Client: What surface does the binder cover? The target is the N,N-dimethylformamidase beta subunit-like C-terminal domain-containing protein from Nocardioides panacis.

Target sequence: MDYECFPVDAPFRVASPGWWGFAGTGTRRGEELHHLVGVEADRVYPVRGTPRPLQVLAHAPYSCRGVPTSAQAVYYTTPSGAAVLDVGTLRWTCALADRCPVPLTRRTLRFVNRVTATVLRDFALGPAAPRHPARDNVRQFDLPTTNLVPAS

Starting minibinder: NFIEELVKDDPNLEVTSKKIGNKIRIIVYNKKTKQKVYVYLPASPYGPLEDPAYQVMIISDGELDDQ

The two are predicted to dock like this:
Amino acid sequence: MDYECFPVDAPFRVASPGWWGFAGTGTRRGEELHHLVGVEADRVYPVRGTPRPLQVLAHAPYSCRGVPTSAQAVYYTTPSGAAVLDVGTLRWTCALADRCPVPLTRRTLRFVNRVTATVLRDFALGPAAPRHPARDNVRQFDLPTTNLVPAS
Amino acid sequence: NFIEELVKDDPNLEVTSKKIGNKIRIIVYNKKTKQKVYVYLPASPYGPLEDPAYQVMIISDGELDDQ
Repeated sequence: MDYECFPVDAPFRVASPGWWGFAGTGTRRGEELHHLVGVEADRVYPVRGTPRPLQVLAHAPYSCRGVPTSAQAVYYTTPSGAAVLDVGTLRWTCALADRCPVPLTRRTLRFVNRVTATVLRDFALGPAAPRHPARDNVRQFDLPTTNLVPAS
Repeated sequence: NFIEELVKDDPNLEVTSKKIGNKIRIIVYNKKTKQKVYVYLPASPYGPLEDPAYQVMIISDGELDDQ
């Protein structure tokens, strides 16, 4: 993923509720965790160098300075057996610290903490790719290959 | 360290951190399996707080190359 826009204040919108890292969260497709995306947002750029298989975990449409675009959280695996979670938002970190400058719900804080703990504990067992292969789904989102938002 | 708090119930998990440029790299090390899990966060309280490379990147097999 790479930079798309600033400033952003958007919901994190679940796209892959069955992803193993979401286990026990009770999430569903289209659940919105308000304010979790920002203040900068990354986007998937589906170009030749983009890691595959790539699983979009969240897909959040938003408007930035009047331009419609989107933000993603992703999970991908490599041939070496490694796996990567990339959450695509700065506010994940302040949510973990419980010190975001925006009003995150208790549901959002529990979601972020549970997902992060689940992934950390699992990855600590060994290489994750064979145990949890990524399910490539990026084409479903028809994402542009270039930055949509002019530089500010 | 909020990562340390998340995993404090597992005595096999040790947490260390280091600033690497504009990021903090947190390593969760499992003493039992010898695995390293790498977490990358933005590092700057005084620079751009909204760094777009700012993400939780959790890597199950120790090698994003330090470039």

Consultant: It covers a largely hydrophobic patch, formed by helices around target L96 and L120 and an exposed strand edge around target L85. The binder's first helix lies against the former, and its fourth strand pairs with the latter. All structures and binding effects here are computed, not measured. Mutations always refer to the binder, and the residues they contact are the target's.

Client: The first step is F2L+V39E. Binder F2 rests on target T93, L96 and A97, while binder V39 grazes L120. How does this fare against the start?

Consultant: Far worse in the prediction, so the start remains the working design. No reliable binding pose emerges. Shrinking an aromatic anchor and putting a charge near a leucine could each be responsible.

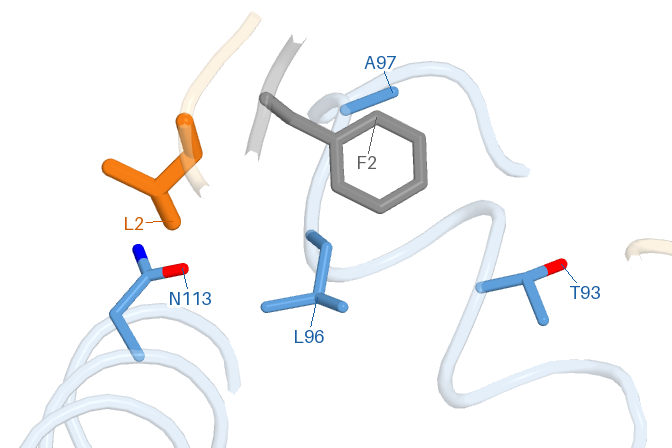
F2L beside target T93, L96, A97 and N113, with the old side chain gray, the new one orange and target residues blue. The close-ups each come from a single predicted structure, whose polar contacts are dashed; the text goes by what most predictions agree on, which may be fewer bonds.

Client: Would V37P+V56E mature affinity? V37 touches target F123 and A124, and V56 touches V87 and W92.

Consultant: No, predicted affinity erodes sharply. P37 keeps its contacts, though proline removes a backbone hydrogen-bond donor from a strand. E56 trades hydrophobic partners for a place beside target D86, where like charges probably repel.

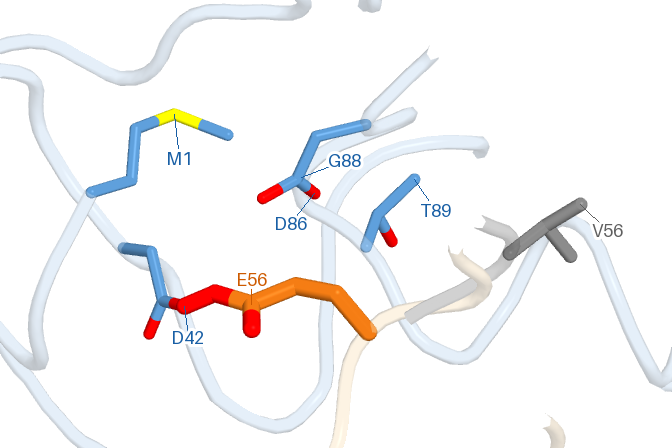
V56E near target D42, D86 and G88, with the old binder laid onto the new pose.

Client: In which direction does Q35L+M57L+I59M push binding? Q35 lies on target A124 and G126; M57 and I59 only brush the strand around V84.

Consultant: Upward, by prediction, and this becomes the working design. L35 keeps the same partners, L57 meets D86 and M59 meets V84. Binder L49 also reaches target Y3, E63 hydrogen-bonds with S80, and L64 touches V84. Closer packing may explain the gain, but no single mutation can take the credit.

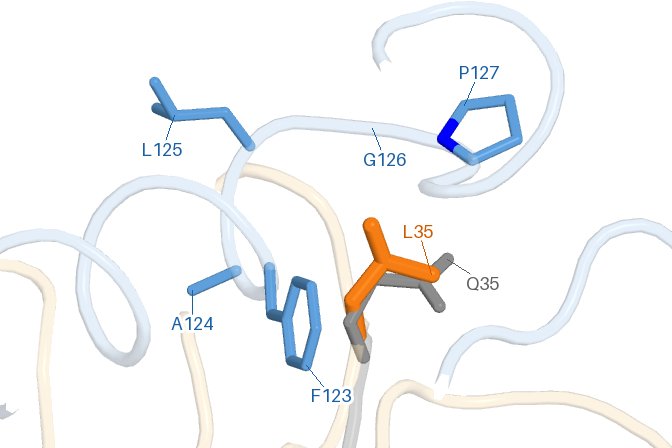
Q35L beside target F123 through P127.

Client: Would L35F+L49R+E50L help or hurt? L35 touches target A124 and G126, L49 touches Y3, F6 and E40, and E50 touches Y3.

Consultant: It is predicted to hurt. F35 moves from A124 toward P127, R49 only skims E40, and L50 has no stable partner. Losing the loop's hold on the target's aromatic residues is a plausible cause.

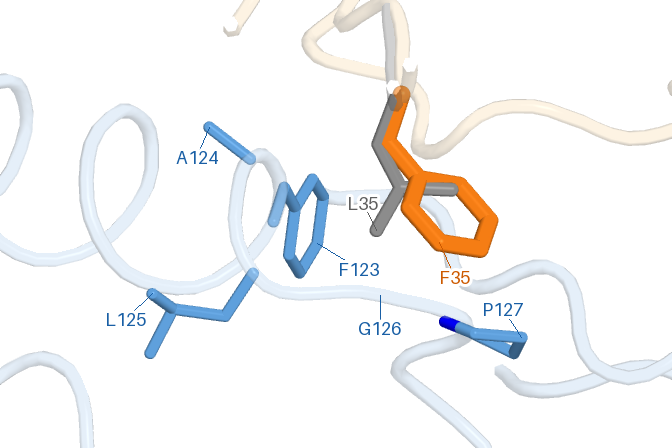
L35F beside target F123 through P127.

Client: How does L49Y+E63Y fare? L49 sits against target Y3, F6 and E40, and E63 has a backbone hydrogen bond with S80.

Consultant: About equally in the model, so it is not kept. Y49 retains those partners and adds L90; Y63 bonds to S80 backbone to backbone and touches P127. Binder L64 leaves V84 for S80, so gains and losses may cancel.

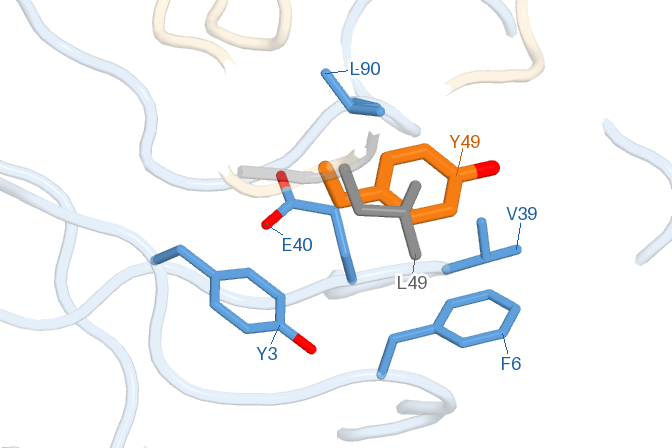
L49Y among target Y3, F6, V39, E40 and L90.

Client: Is D61N an affinity-maturing change? D61 now makes only glancing contact with target A82.

Consultant: No, computed affinity falls. N61 finds no lasting partner. Binder Q55 gains a hydrogen bond to D42, but the contacts from L49 to Y3, E63 to S80 and L64 to V84 disappear. The local contacts do not explain those wider changes.

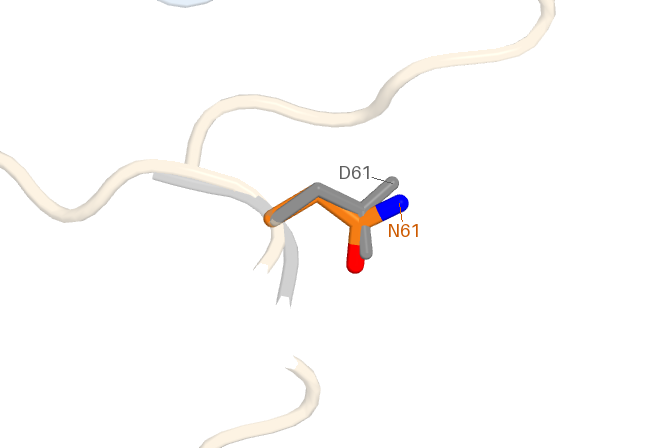
D61N, with no target residue close enough to be drawn.

Client: Which way does I58M push binding? I58 pairs its backbone with target L85, and its side chain nestles among L85, V119 and F123.

Consultant: Steeply downward, the prediction says. M58 keeps the backbone bond but exchanges F123 for T116. In this pose the pocket seems to prefer compact, branched isoleucine to flexible methionine.

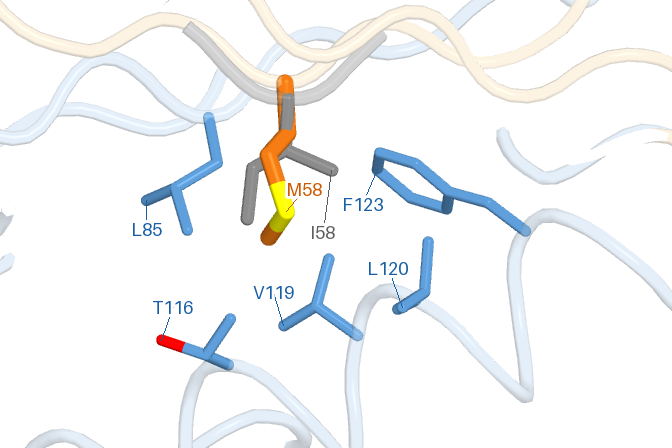
I58M among target L85, T116, V119, L120 and F123.

Client: Would L35Y help or hurt, given that L35 rests on target A124 and G126?

Consultant: Neither, really, as modelled, and leucine stays. Y35 touches G126 and P127, as F35 did. Since an aromatic ring is tolerated here, the earlier loss with L35F more likely came from the accompanying loop mutations.

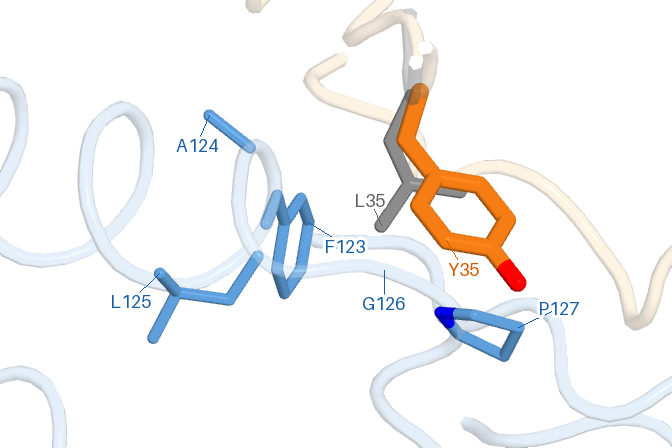
L35Y beside target F123 through P127.

Client: How does V56W+S60I compare with the working design? V56 pairs with the backbone of target V87 and touches L90 and W92. S60 hydrogen-bonds to the A83 backbone and touches F123.

Consultant: It is predicted to fare far worse. The pose moves: W56 keeps only L90, and I60 turns up against V119, L120 and F123. The bonds these positions made to V87 and A83 are gone, suggesting that the bulkier side chains disturb the strand pairing.

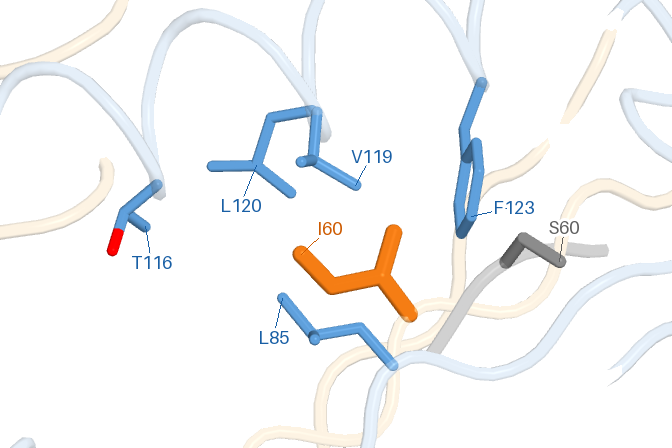
S60I near target L85, V119, L120 and F123, with the old binder laid onto the new pose.

Client: Would D61S mature affinity? D61 is still just brushing target A82.

Consultant: Yes, predicted affinity rises, and it joins the working design. The pose shifts, and S61 takes the role S60 had, bonding to the A83 backbone and touching F123. The strand apparently slides by one residue: M59 now pairs with L85 and occupies the hydrophobic pocket. Binder S44 also gains a hydrogen bond to E40. Since asparagine did worse, serine's small size and hydroxyl probably matter more than removing the charge.

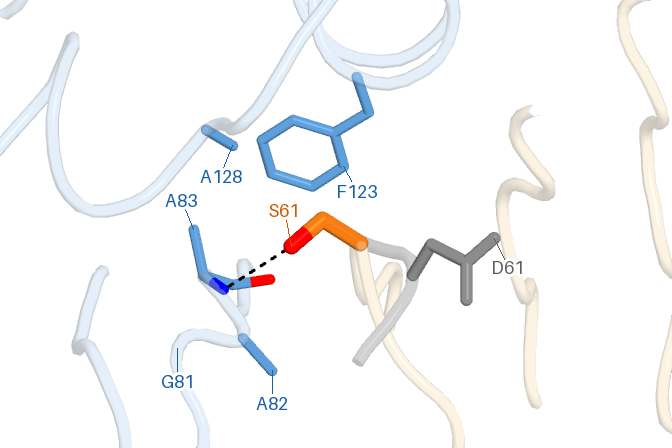
D61S beside target G81, A82, A83, F123 and A128.

Client: In which direction does V56H+M59I move binding? V56 now touches target L90, and M59 sits against V119, L120 and F123.

Consultant: Upward in the prediction, so both are carried forward. H56 keeps L90 and hydrogen-bonds to E40. I59 retains the backbone pairing and adds side-chain contact with L85, while binder Y46 gains a hydrogen bond to Y3. Isoleucine in this pocket echoes the I58M result, although histidine may contribute as much.

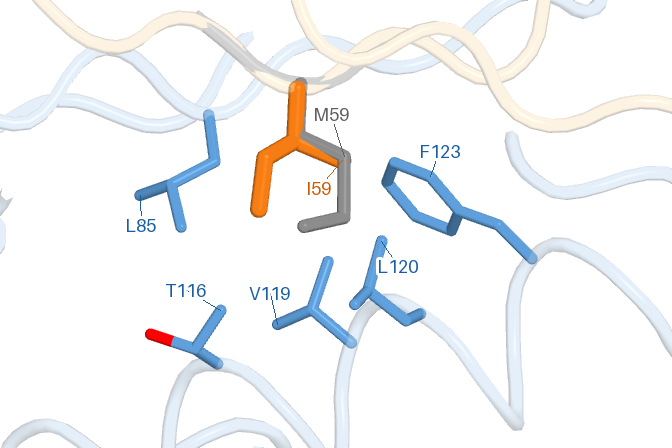
M59I among target L85, T116, V119, L120 and F123.

Client: Would A53V+I58F help or hurt? A53 touches target P101, and I58 now lies against D86.

Consultant: Neither, by computation, so the working design stands. V53 stays on P101 and F58 adds V84, while a few loop contacts lapse. Having left the pocket, position 58 appears more forgiving.

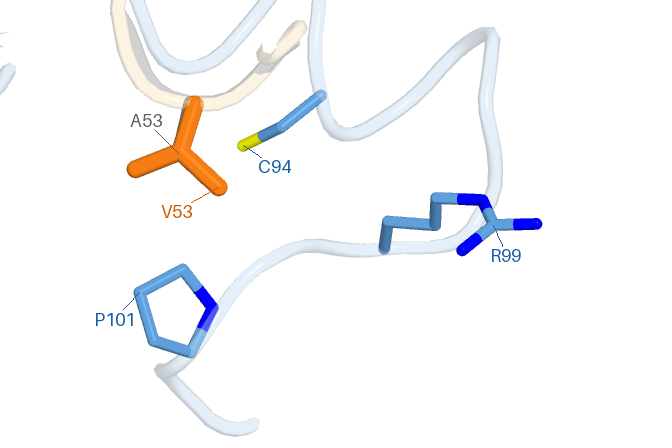
A53V near target C94, R99 and P101.

Client: How does Y46W fare? Y46 hydrogen-bonds to target Y3 and also leans on F6 and E40.

Consultant: About equally in the prediction, and it is not adopted. W46 loses Y3 but keeps F6 and E40. Either the hydrogen bond adds little or the larger ring compensates.

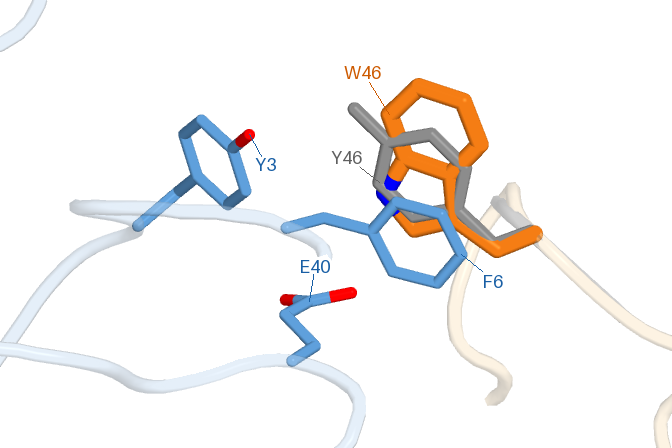
Y46W beside target Y3, F6 and E40.

Client: Does L64F count as affinity-maturing? L64 hardly reaches target V84.

Consultant: No, modelled affinity stays flat, and leucine remains. F64 does settle against V84, but extra contact at this fringe seems to be worth little.

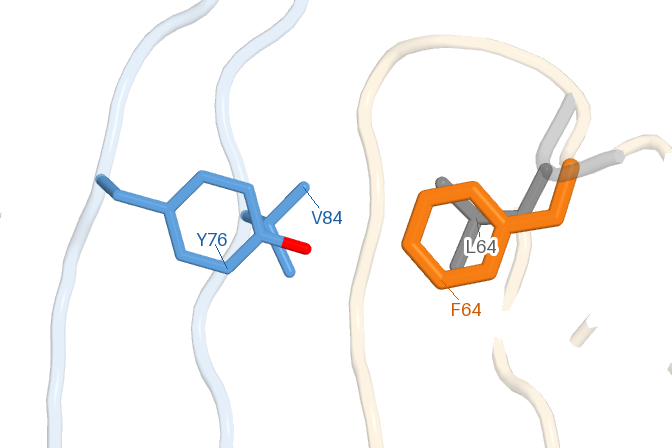
L64F near target Y76 and V84.

Client: Which way does I3L+N30L+I58H push binding? Binder I3 touches target L120, N30 hydrogen-bonds to the A124 backbone, and I58 touches D86.

Consultant: Far downward, as predicted. H58 gains a hydrogen bond to D86, but L30 cannot make the one to A124. L3 nearly loses L120, and binder L6 lets go of N113, T116 and A117. A loosened helix and the missing bond are both plausible causes.

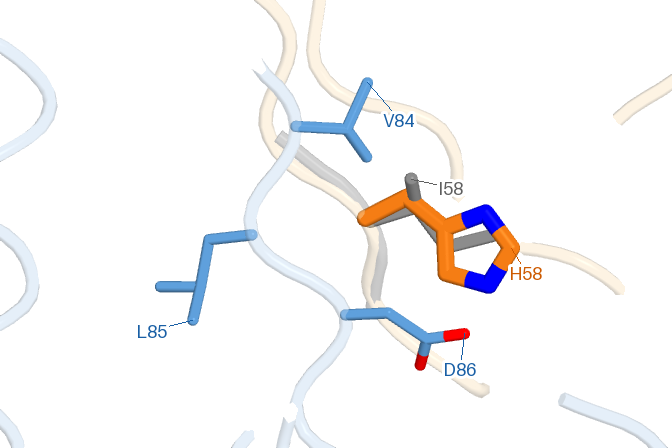
I58H beside target V84, L85 and D86.

Client: Would L35I+Y54W+S61F help or hurt? L35 covers target A124 through G126, Y54 touches V39, and S61 bonds to A83 and touches F123.

Consultant: It is expected to hurt badly. The binder repositions, I35 loses L125, and W54 only grazes E40 and L90. F61 keeps the backbone pairing and reaches G126 through A128, but lacks serine's extra bond to A83. The bonds from binder S44 and Y46 vanish too. Added bulk may displace the binder, though the mutations cannot be separated.

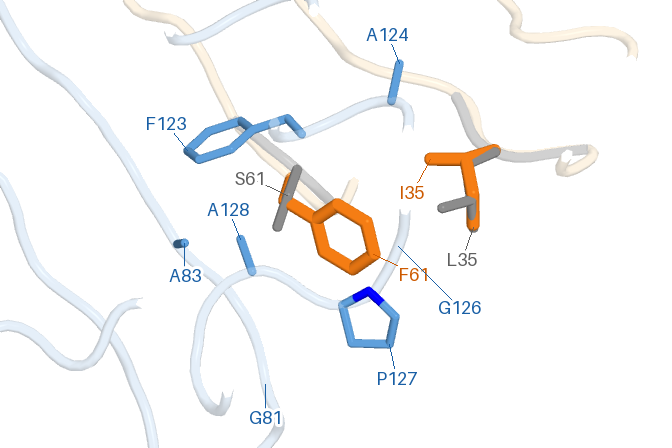
S61F and L35I near target A83, F123, A124 and G126 through A128.

Client: How does Y54K fare on its own, with Y54 resting on target V39?

Consultant: Worse, in the model. K54 leaves V39 and scarcely meets L90, while Y46 loses its bond to Y3 and H56 its packing against E40. The tyrosine probably helps hold this loop in place.

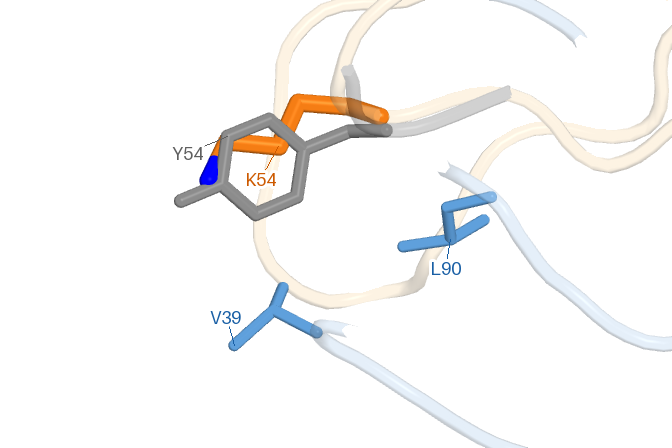
Y54K near target V39 and L90.

Client: Would V37T+Q55K+L57A mature affinity? V37 touches target F123 and A124, and Q55 has a backbone hydrogen bond with T93. L57 pairs with V87 and touches W92.

Consultant: No, predicted affinity erodes greatly. T37 keeps its partners, but K55 loses T93, and A57 retains only the backbone bond. The pose changes, pulling binder F2 off T93 and A97, and I3 off L120. Removing leucine's hydrophobic bulk is one likely contributor.

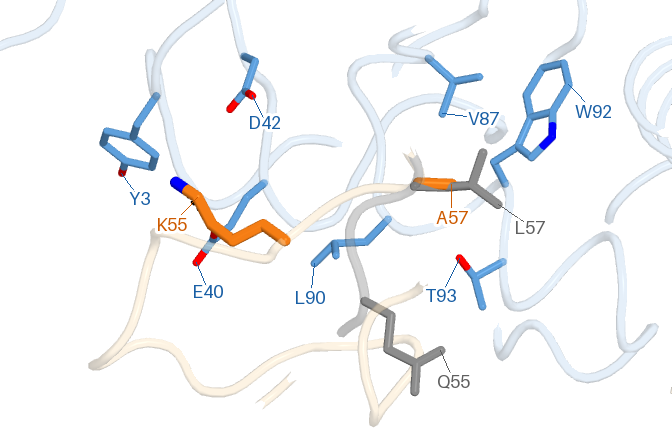
L57A and Q55K near target E40, V87, L90, W92 and T93.

Client: Which design comes out best overall?

Consultant: The one carrying Q35L+V56H+M57L+M59I+D61S, where the last change at position 59 restores the starting isoleucine. It is predicted to bind far better than the start, with a confidently modelled interface.

Final sequence: NFIEELVKDDPNLEVTSKKIGNKIRIIVYNKKTKLKVYVYLPASPYGPLEDPAYQHLIISSGELDDQ

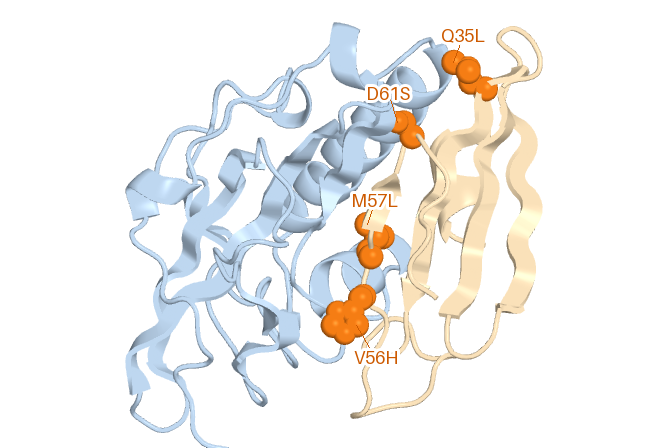
The final complex, with the target pale blue, the binder pale orange and side chains that differ from the start as orange spheres.

Client: So what does this target want from a binder?

Consultant: The predictions favor a strand paired with target A83, L85 and V87. That strand carries a small hydroxyl at binder 61, a branched hydrophobe at 59 for the pocket by V119 and F123, and leucine at 57 against W92. They also favor keeping binder F2, I3, L6 and V7 on the target's helices, L35 and V37 around A124, and N30 bonded to its backbone. In the loop, Y54 suits target V39, H56 offers a hydrogen bond to E40, and either tyrosine or tryptophan serves at 46.

They disfavor methionine in the pocket, asparagine at 61 and lysine at 54. Less certainly, because these came in combinations, they warn against an acid beside target D86, proline in a strand, bulk where serine meets A83, and trimming hydrophobic anchors. Larger rings at 35, 46 and 64 bring no predicted gain.